Mutating a nanobody against Sm protein G

The target is Sm protein G from Bigelowiella natans: MSIKINIPDLKLFMEEEIQIQLKNKLCLKGTLRGFDQFLNIVLEKSSYSKESNYFDILIVRGNSIISVSKL

The starting nanobody, numbered sequentially rather than by an antibody scheme: EVQLVESGGGLVQAGGSLRLSCAASGRTSSIADMGWFRQAPGKERTFVARISLSGGDTYYADSVKGRFTISRDNAKNTVYLQMNSLKPEDTAIYYCAAYSWYGGLFLPRYWGQGTQVTVSS

Nothing here is measured in a laboratory, as both the structures and the effect of each mutation are computed predictions.

1. Leu105, in the binder's CDR3 loop, rests against target Phe35 and Asp36. Which way, if at all, does L105W move binding? Prediction: upward, binding improves. Trp105 keeps both contacts and also reaches target Gly34, Asn40, Ile41 and Val42. Its broad ring probably covers surface that leucine leaves exposed. L105W is carried forward.

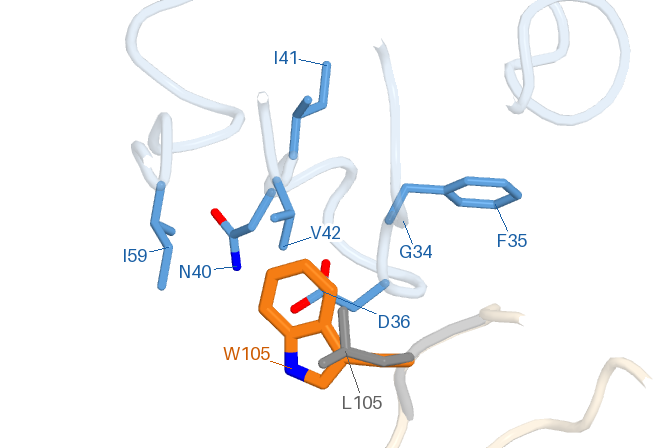
L105W, with the old side chain gray, the new one orange and target residues, including Phe35, Asn40 and Val42, blue. In every panel, a dashed line is a polar contact in that particular model; the text follows the consensus of the predictions, so the two can differ.

2. Binder Asp33, in CDR1, forms a salt bridge with target Lys11. Is the binder improved by D33E? Prediction: it appears not; binding stays about the same. The longer Glu33 only grazes that lysine, while binder Arg50 gains a hydrogen bond to the backbone of target Met14. Either the bridge matters little or the new bond offsets its loss. Asp33 stays.

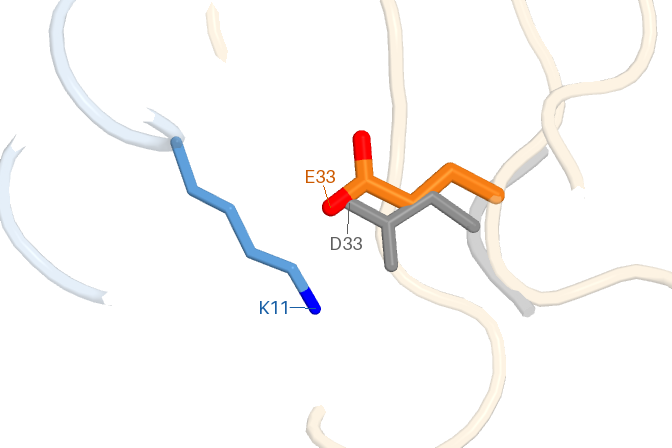
D33E beside target Lys11.

3. Binder Gly104, in CDR3, lightly brushes target Phe35, Asp36 and Gln37. Is the G104K mutant a better binder than the best design so far? Prediction: no, it is a poorer one. Lys104 brushes the same residues, so contacts do not explain the drop. The loop may need glycine's small size or backbone freedom. The mutation is discarded.

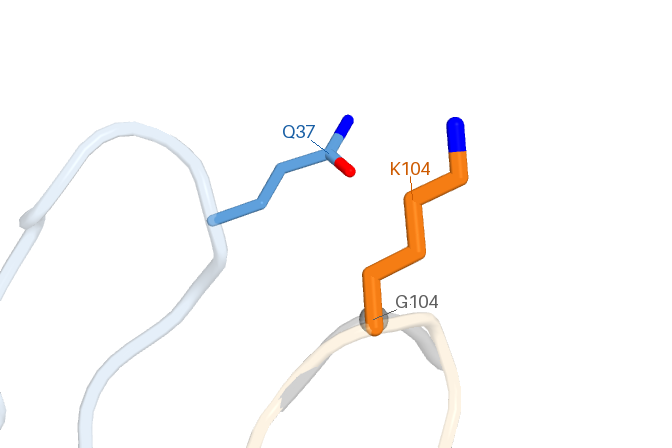
G104K near target Gln37.

4. Binder Arg50, in CDR2, hydrogen-bonds to the backbone of target Lys11 and leans on target Met14. Would you expect R50F to loosen the binder's hold? Prediction: yes, it loosens. Phe50 merely skims Lys11, although binder Tyr59 now meets target Glu16, and binder Trp101 meets target Ile7 and Asp36. These gains apparently cannot replace a hydrogen bond that phenylalanine's ring is unable to donate. Arg50 stays.

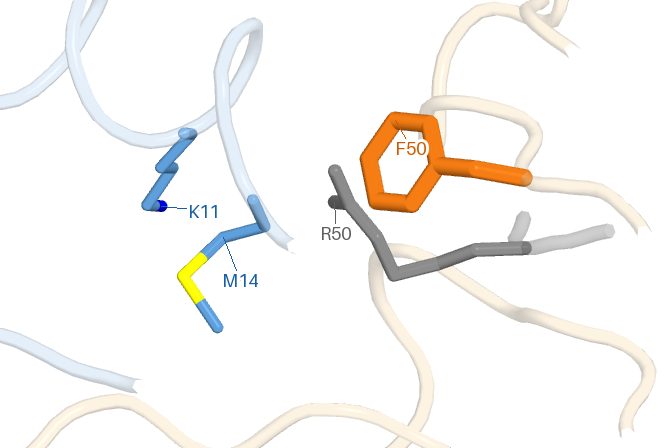
R50F with target Lys11 and Met14.

5. Binder Tyr59, in CDR2, lies against target Leu12. Does Y59L shift binding in either direction? Prediction: no appreciable shift. Leu59 contacts target Glu15 and Glu16 instead. Binder Asp57 meets Leu12, and binder Arg50 adds hydrogen bonds to the target backbone at Leu12 and Met14, but binder Asp33 loses its salt bridge. Gains and losses may cancel, and Tyr59 is retained.

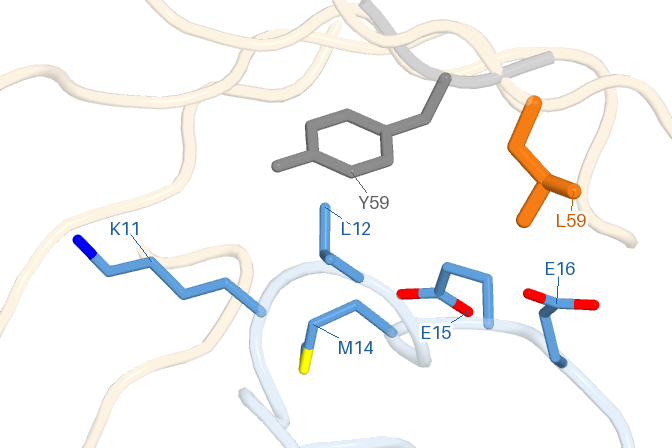
Y59L with target Lys11, Leu12, Met14, Glu15 and Glu16.

6. Binder Phe106, in CDR3, nestles among target Lys11, Met14 and Phe35, sharing a backbone-to-backbone hydrogen bond with the last. Does F106Y improve the binder? Prediction: it appears so. Tyr106 keeps the same contacts. Binder Arg50 gains a hydrogen bond to the backbone of target Met14, binder Trp101 reaches target Asp36, and binder Asp33 loses its salt bridge. The added hydroxyl has no evident partner, so it may help by settling neighboring residues. F106Y joins L105W.

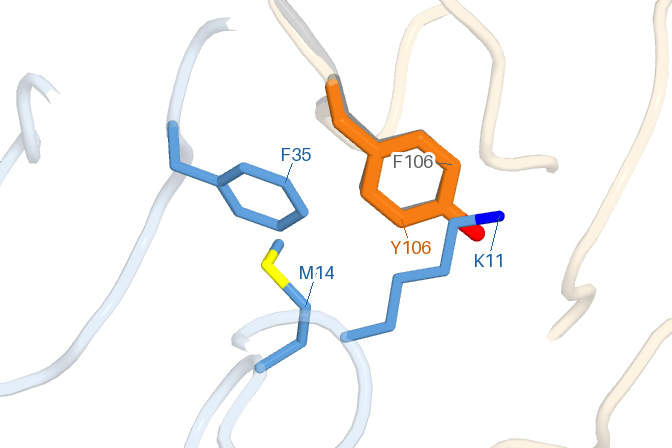
F106Y among target Lys11, Met14 and Phe35.

7. Binder Arg50 now hydrogen-bonds to the target backbone at Lys11, Leu12 and Met14, and still leans on Met14. Does R50M give a better binder than the best design so far? Prediction: no, a far poorer one. Met50 keeps the Met14 contact and binder Trp101 picks up target Ile7, but arginine's hydrogen bonds vanish. A long, flexible side chain seems insufficient without donor groups. R50M is dropped.

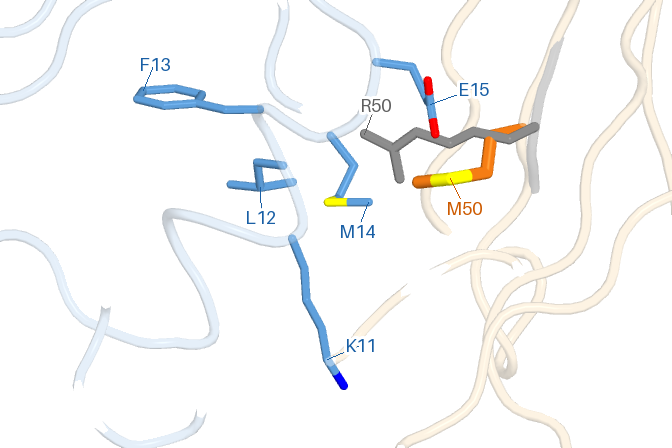
R50M alongside target Lys11 through Glu15.

8. Binder Arg109, in CDR3, makes no lasting contact with the target. Would you expect R109H to loosen the hold? Prediction: no, it tightens it. His109 has no consistent target partner either, so the contacts offer no explanation. An indirect effect on loop shape or charge is possible. R109H is kept alongside L105W/F106Y.

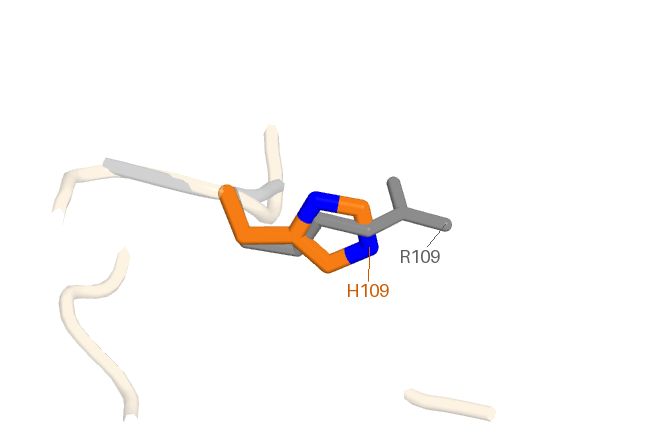
R109H, with no target residue near enough to draw.

9. Binder Tyr59 now only skims target Leu12 and Glu16. In which direction, if any, does Y59P take binding? Prediction: neither, it stays about level. Pro59 grazes Glu16, and binder Asp57 settles against Leu12. Since leucine is also tolerated, this position probably contributes little. Tyr59 stays.

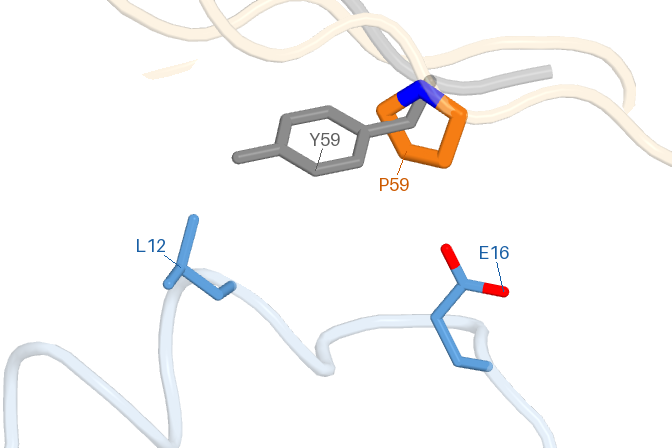
Y59P with target Leu12 and Glu16.

10. Binder Gly104 still makes only glancing contact with target Phe35, Asp36 and Gln37. Is the binder improved by G104L? Prediction: it appears not; binding worsens sharply. The mutant cannot be placed reliably on the target, so its contacts are unknown. Like lysine, leucine may crowd or reshape the loop that presents binder Trp105 and Tyr106. Glycine remains.

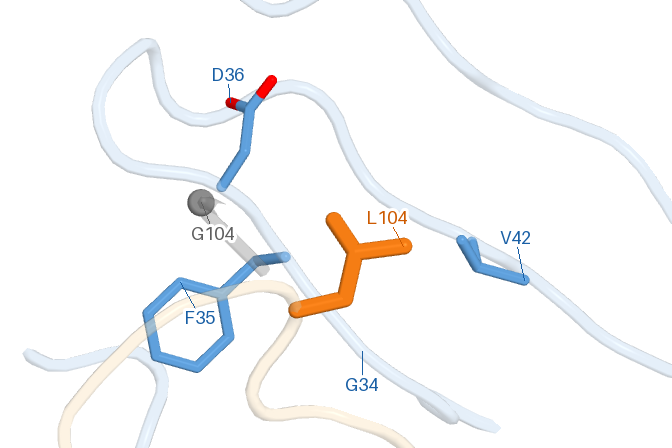
G104L laid onto the earlier design's pose, with target Gly34, Phe35, Asp36 and Val42.

11. Binder Tyr99, in CDR3, presses against target Met14 and Glu15 and hydrogen-bonds to the latter. Does the Y99E mutant bind better than the best design so far? Prediction: no, it binds far more poorly. No dependable bound arrangement emerges. Glutamate removes the aromatic ring and would put a negative charge beside target Glu15, probably exchanging a hydrogen bond for repulsion. Y99E is set aside.

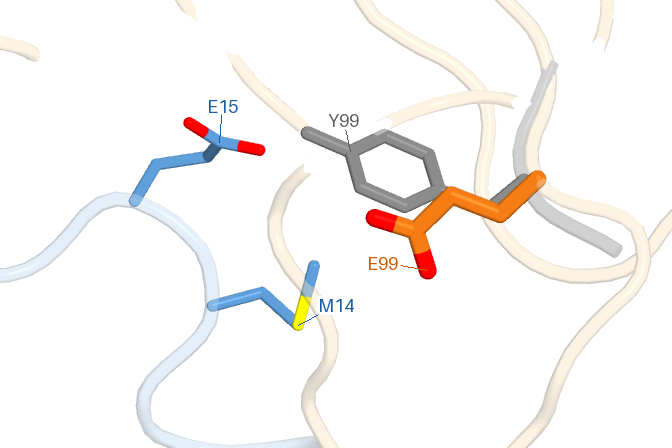
Y99E overlaid on the earlier design's pose, with target Met14 and Glu15.

12. Binder Tyr99 therefore still touches target Met14 and hydrogen-bonds to target Glu15. Would you expect Y99W to loosen the hold? Prediction: yes, greatly. Again the modelled complex is too uncertain to interpret. An aromatic ring alone seems inadequate, and the site probably depends on tyrosine's size and the position of its hydroxyl. Tyr99 stays.

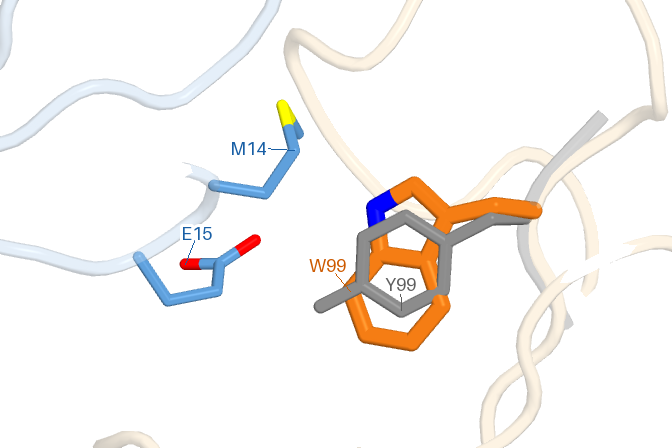
Y99W overlaid on the earlier design's pose, with target Met14 and Glu15.

13. Binder Arg50 still rests on target Met14 and bonds to the target backbone at Lys11, Leu12 and Met14. Which way, if any, does binding go with R50L? Prediction: steeply downward. Leu50 touches Lys11 but makes no hydrogen bonds. Binder Tyr59 gains contact with target Leu12, binder Trp105 loses target Gly34, and binder Glu44 no longer sits close to the like-charged target Glu44. As with phenylalanine and methionine, lost hydrogen bonding is the likely cause. R50L is discarded.

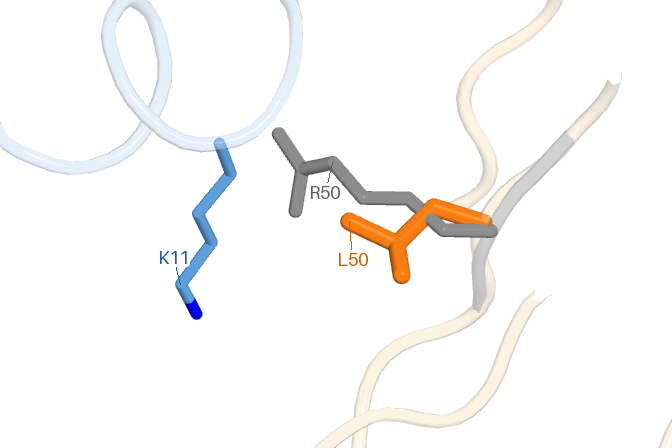
R50L near target Lys11, with the old binder laid onto the new pose.

14. Binder Trp105 covers target Gly34, Phe35, Asp36, Asn40 and Val42. Does W105Y improve the binder? Prediction: it appears not; binding worsens. Tyr105 keeps most of these contacts but misses Gly34. Taken with the starting leucine, this suggests that the patch favors tryptophan's larger surface. Trp105 is retained.

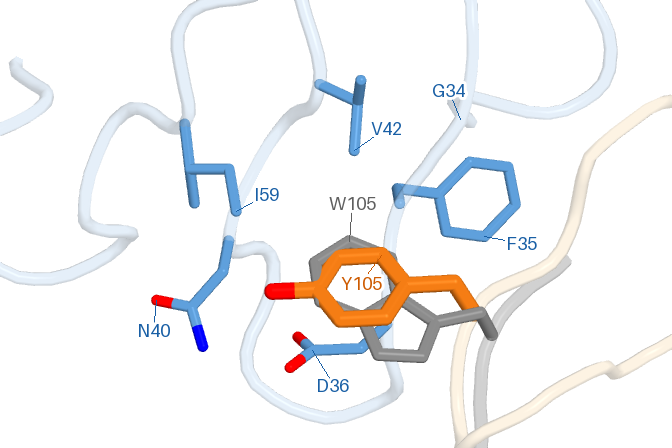
W105Y with target Gly34, Phe35, Asp36, Asn40, Val42 and Ile59.

15. Binder Asp33 no longer has a consistent target partner. Is the D33T mutant a better binder than the best design so far? Prediction: no, they are on par. Thr33 likewise makes no lasting contact, suggesting that the negative charge here is dispensable. The mutation is not kept.

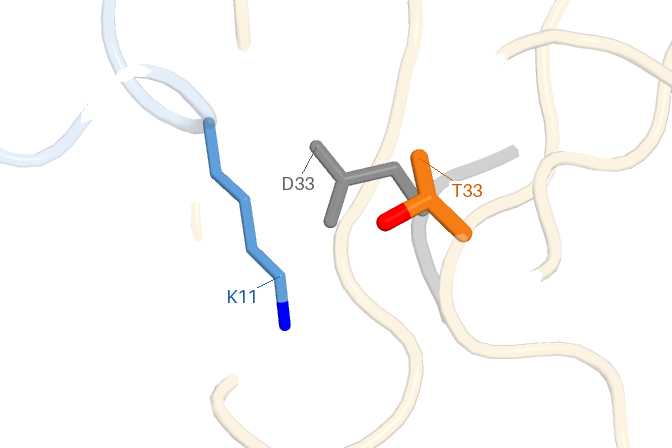
D33T near target Lys11.

16. Binder Gly104 sits just within reach of target Phe35, Asp36 and Gln37. Would you expect G104N to loosen the hold? Prediction: yes, it loosens greatly. The mutant has no trustworthy placement on the target. Charged, hydrophobic and neutral polar replacements all fare worse, which points to a need for glycine's compactness or flexibility. G104N is dropped.

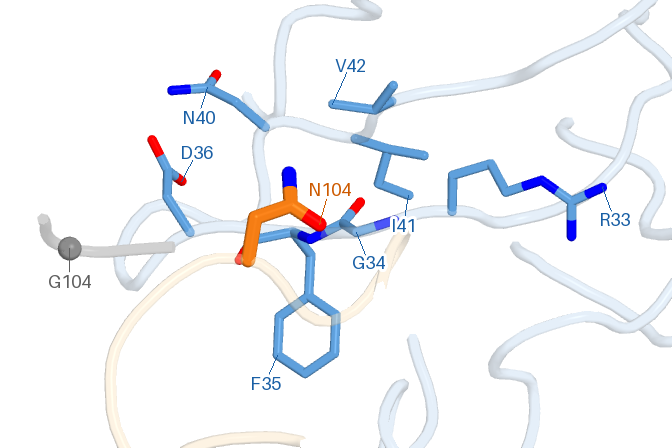
G104N laid onto the earlier design's pose, with target Arg33 through Asp36 and Asn40 through Val42.

The best design overall is L105W/F106Y/R109H. It is predicted to bind far better than the starting nanobody, with moderate confidence in its modelled interface.

Its sequence: EVQLVESGGGLVQAGGSLRLSCAASGRTSSIADMGWFRQAPGKERTFVARISLSGGDTYYADSVKGRFTISRDNAKNTVYLQMNSLKPEDTAIYYCAAYSWYGGWYLPHYWGQGTQVTVSS

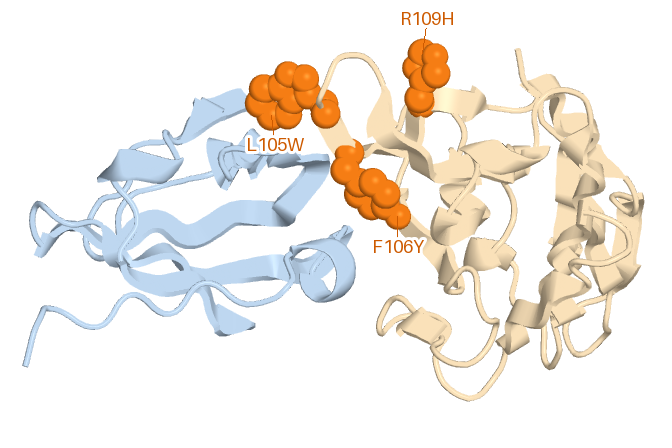
The whole final complex, with the target pale blue, the binder pale orange and the L105W/F106Y/R109H side chains as orange spheres.

The predictions favor a binder whose CDR3 lays aromatic rings over the target around Met14 and Phe35. Tryptophan suits binder position 105, spanning the target patch that includes Gly34, Phe35 and Val42. Tyrosine suits binder position 106, where the backbone pairs with target Phe35, and position 99, where it hydrogen-bonds to target Glu15. In CDR2, they favor arginine at position 50, donating hydrogen bonds to the target backbone at Lys11, Leu12 and Met14. Histidine is preferred to arginine at binder position 109, for reasons the contacts leave open.

Other modelled contacts are untested by mutation. Binder Trp101 touches target Lys11, Phe35 and Asp36. In the binder's framework, Phe37 and Phe47 rest on target Glu15, and Glu44 forms a salt bridge with target Lys45 while lying near target Glu44.

Binder positions 33 and 59 tolerate the substitutions tried without benefiting. The predictions argue against giving binder Gly104 a side chain, making Arg50 hydrophobic, shrinking Trp105, or replacing Tyr99 with an acid or a bulkier ring.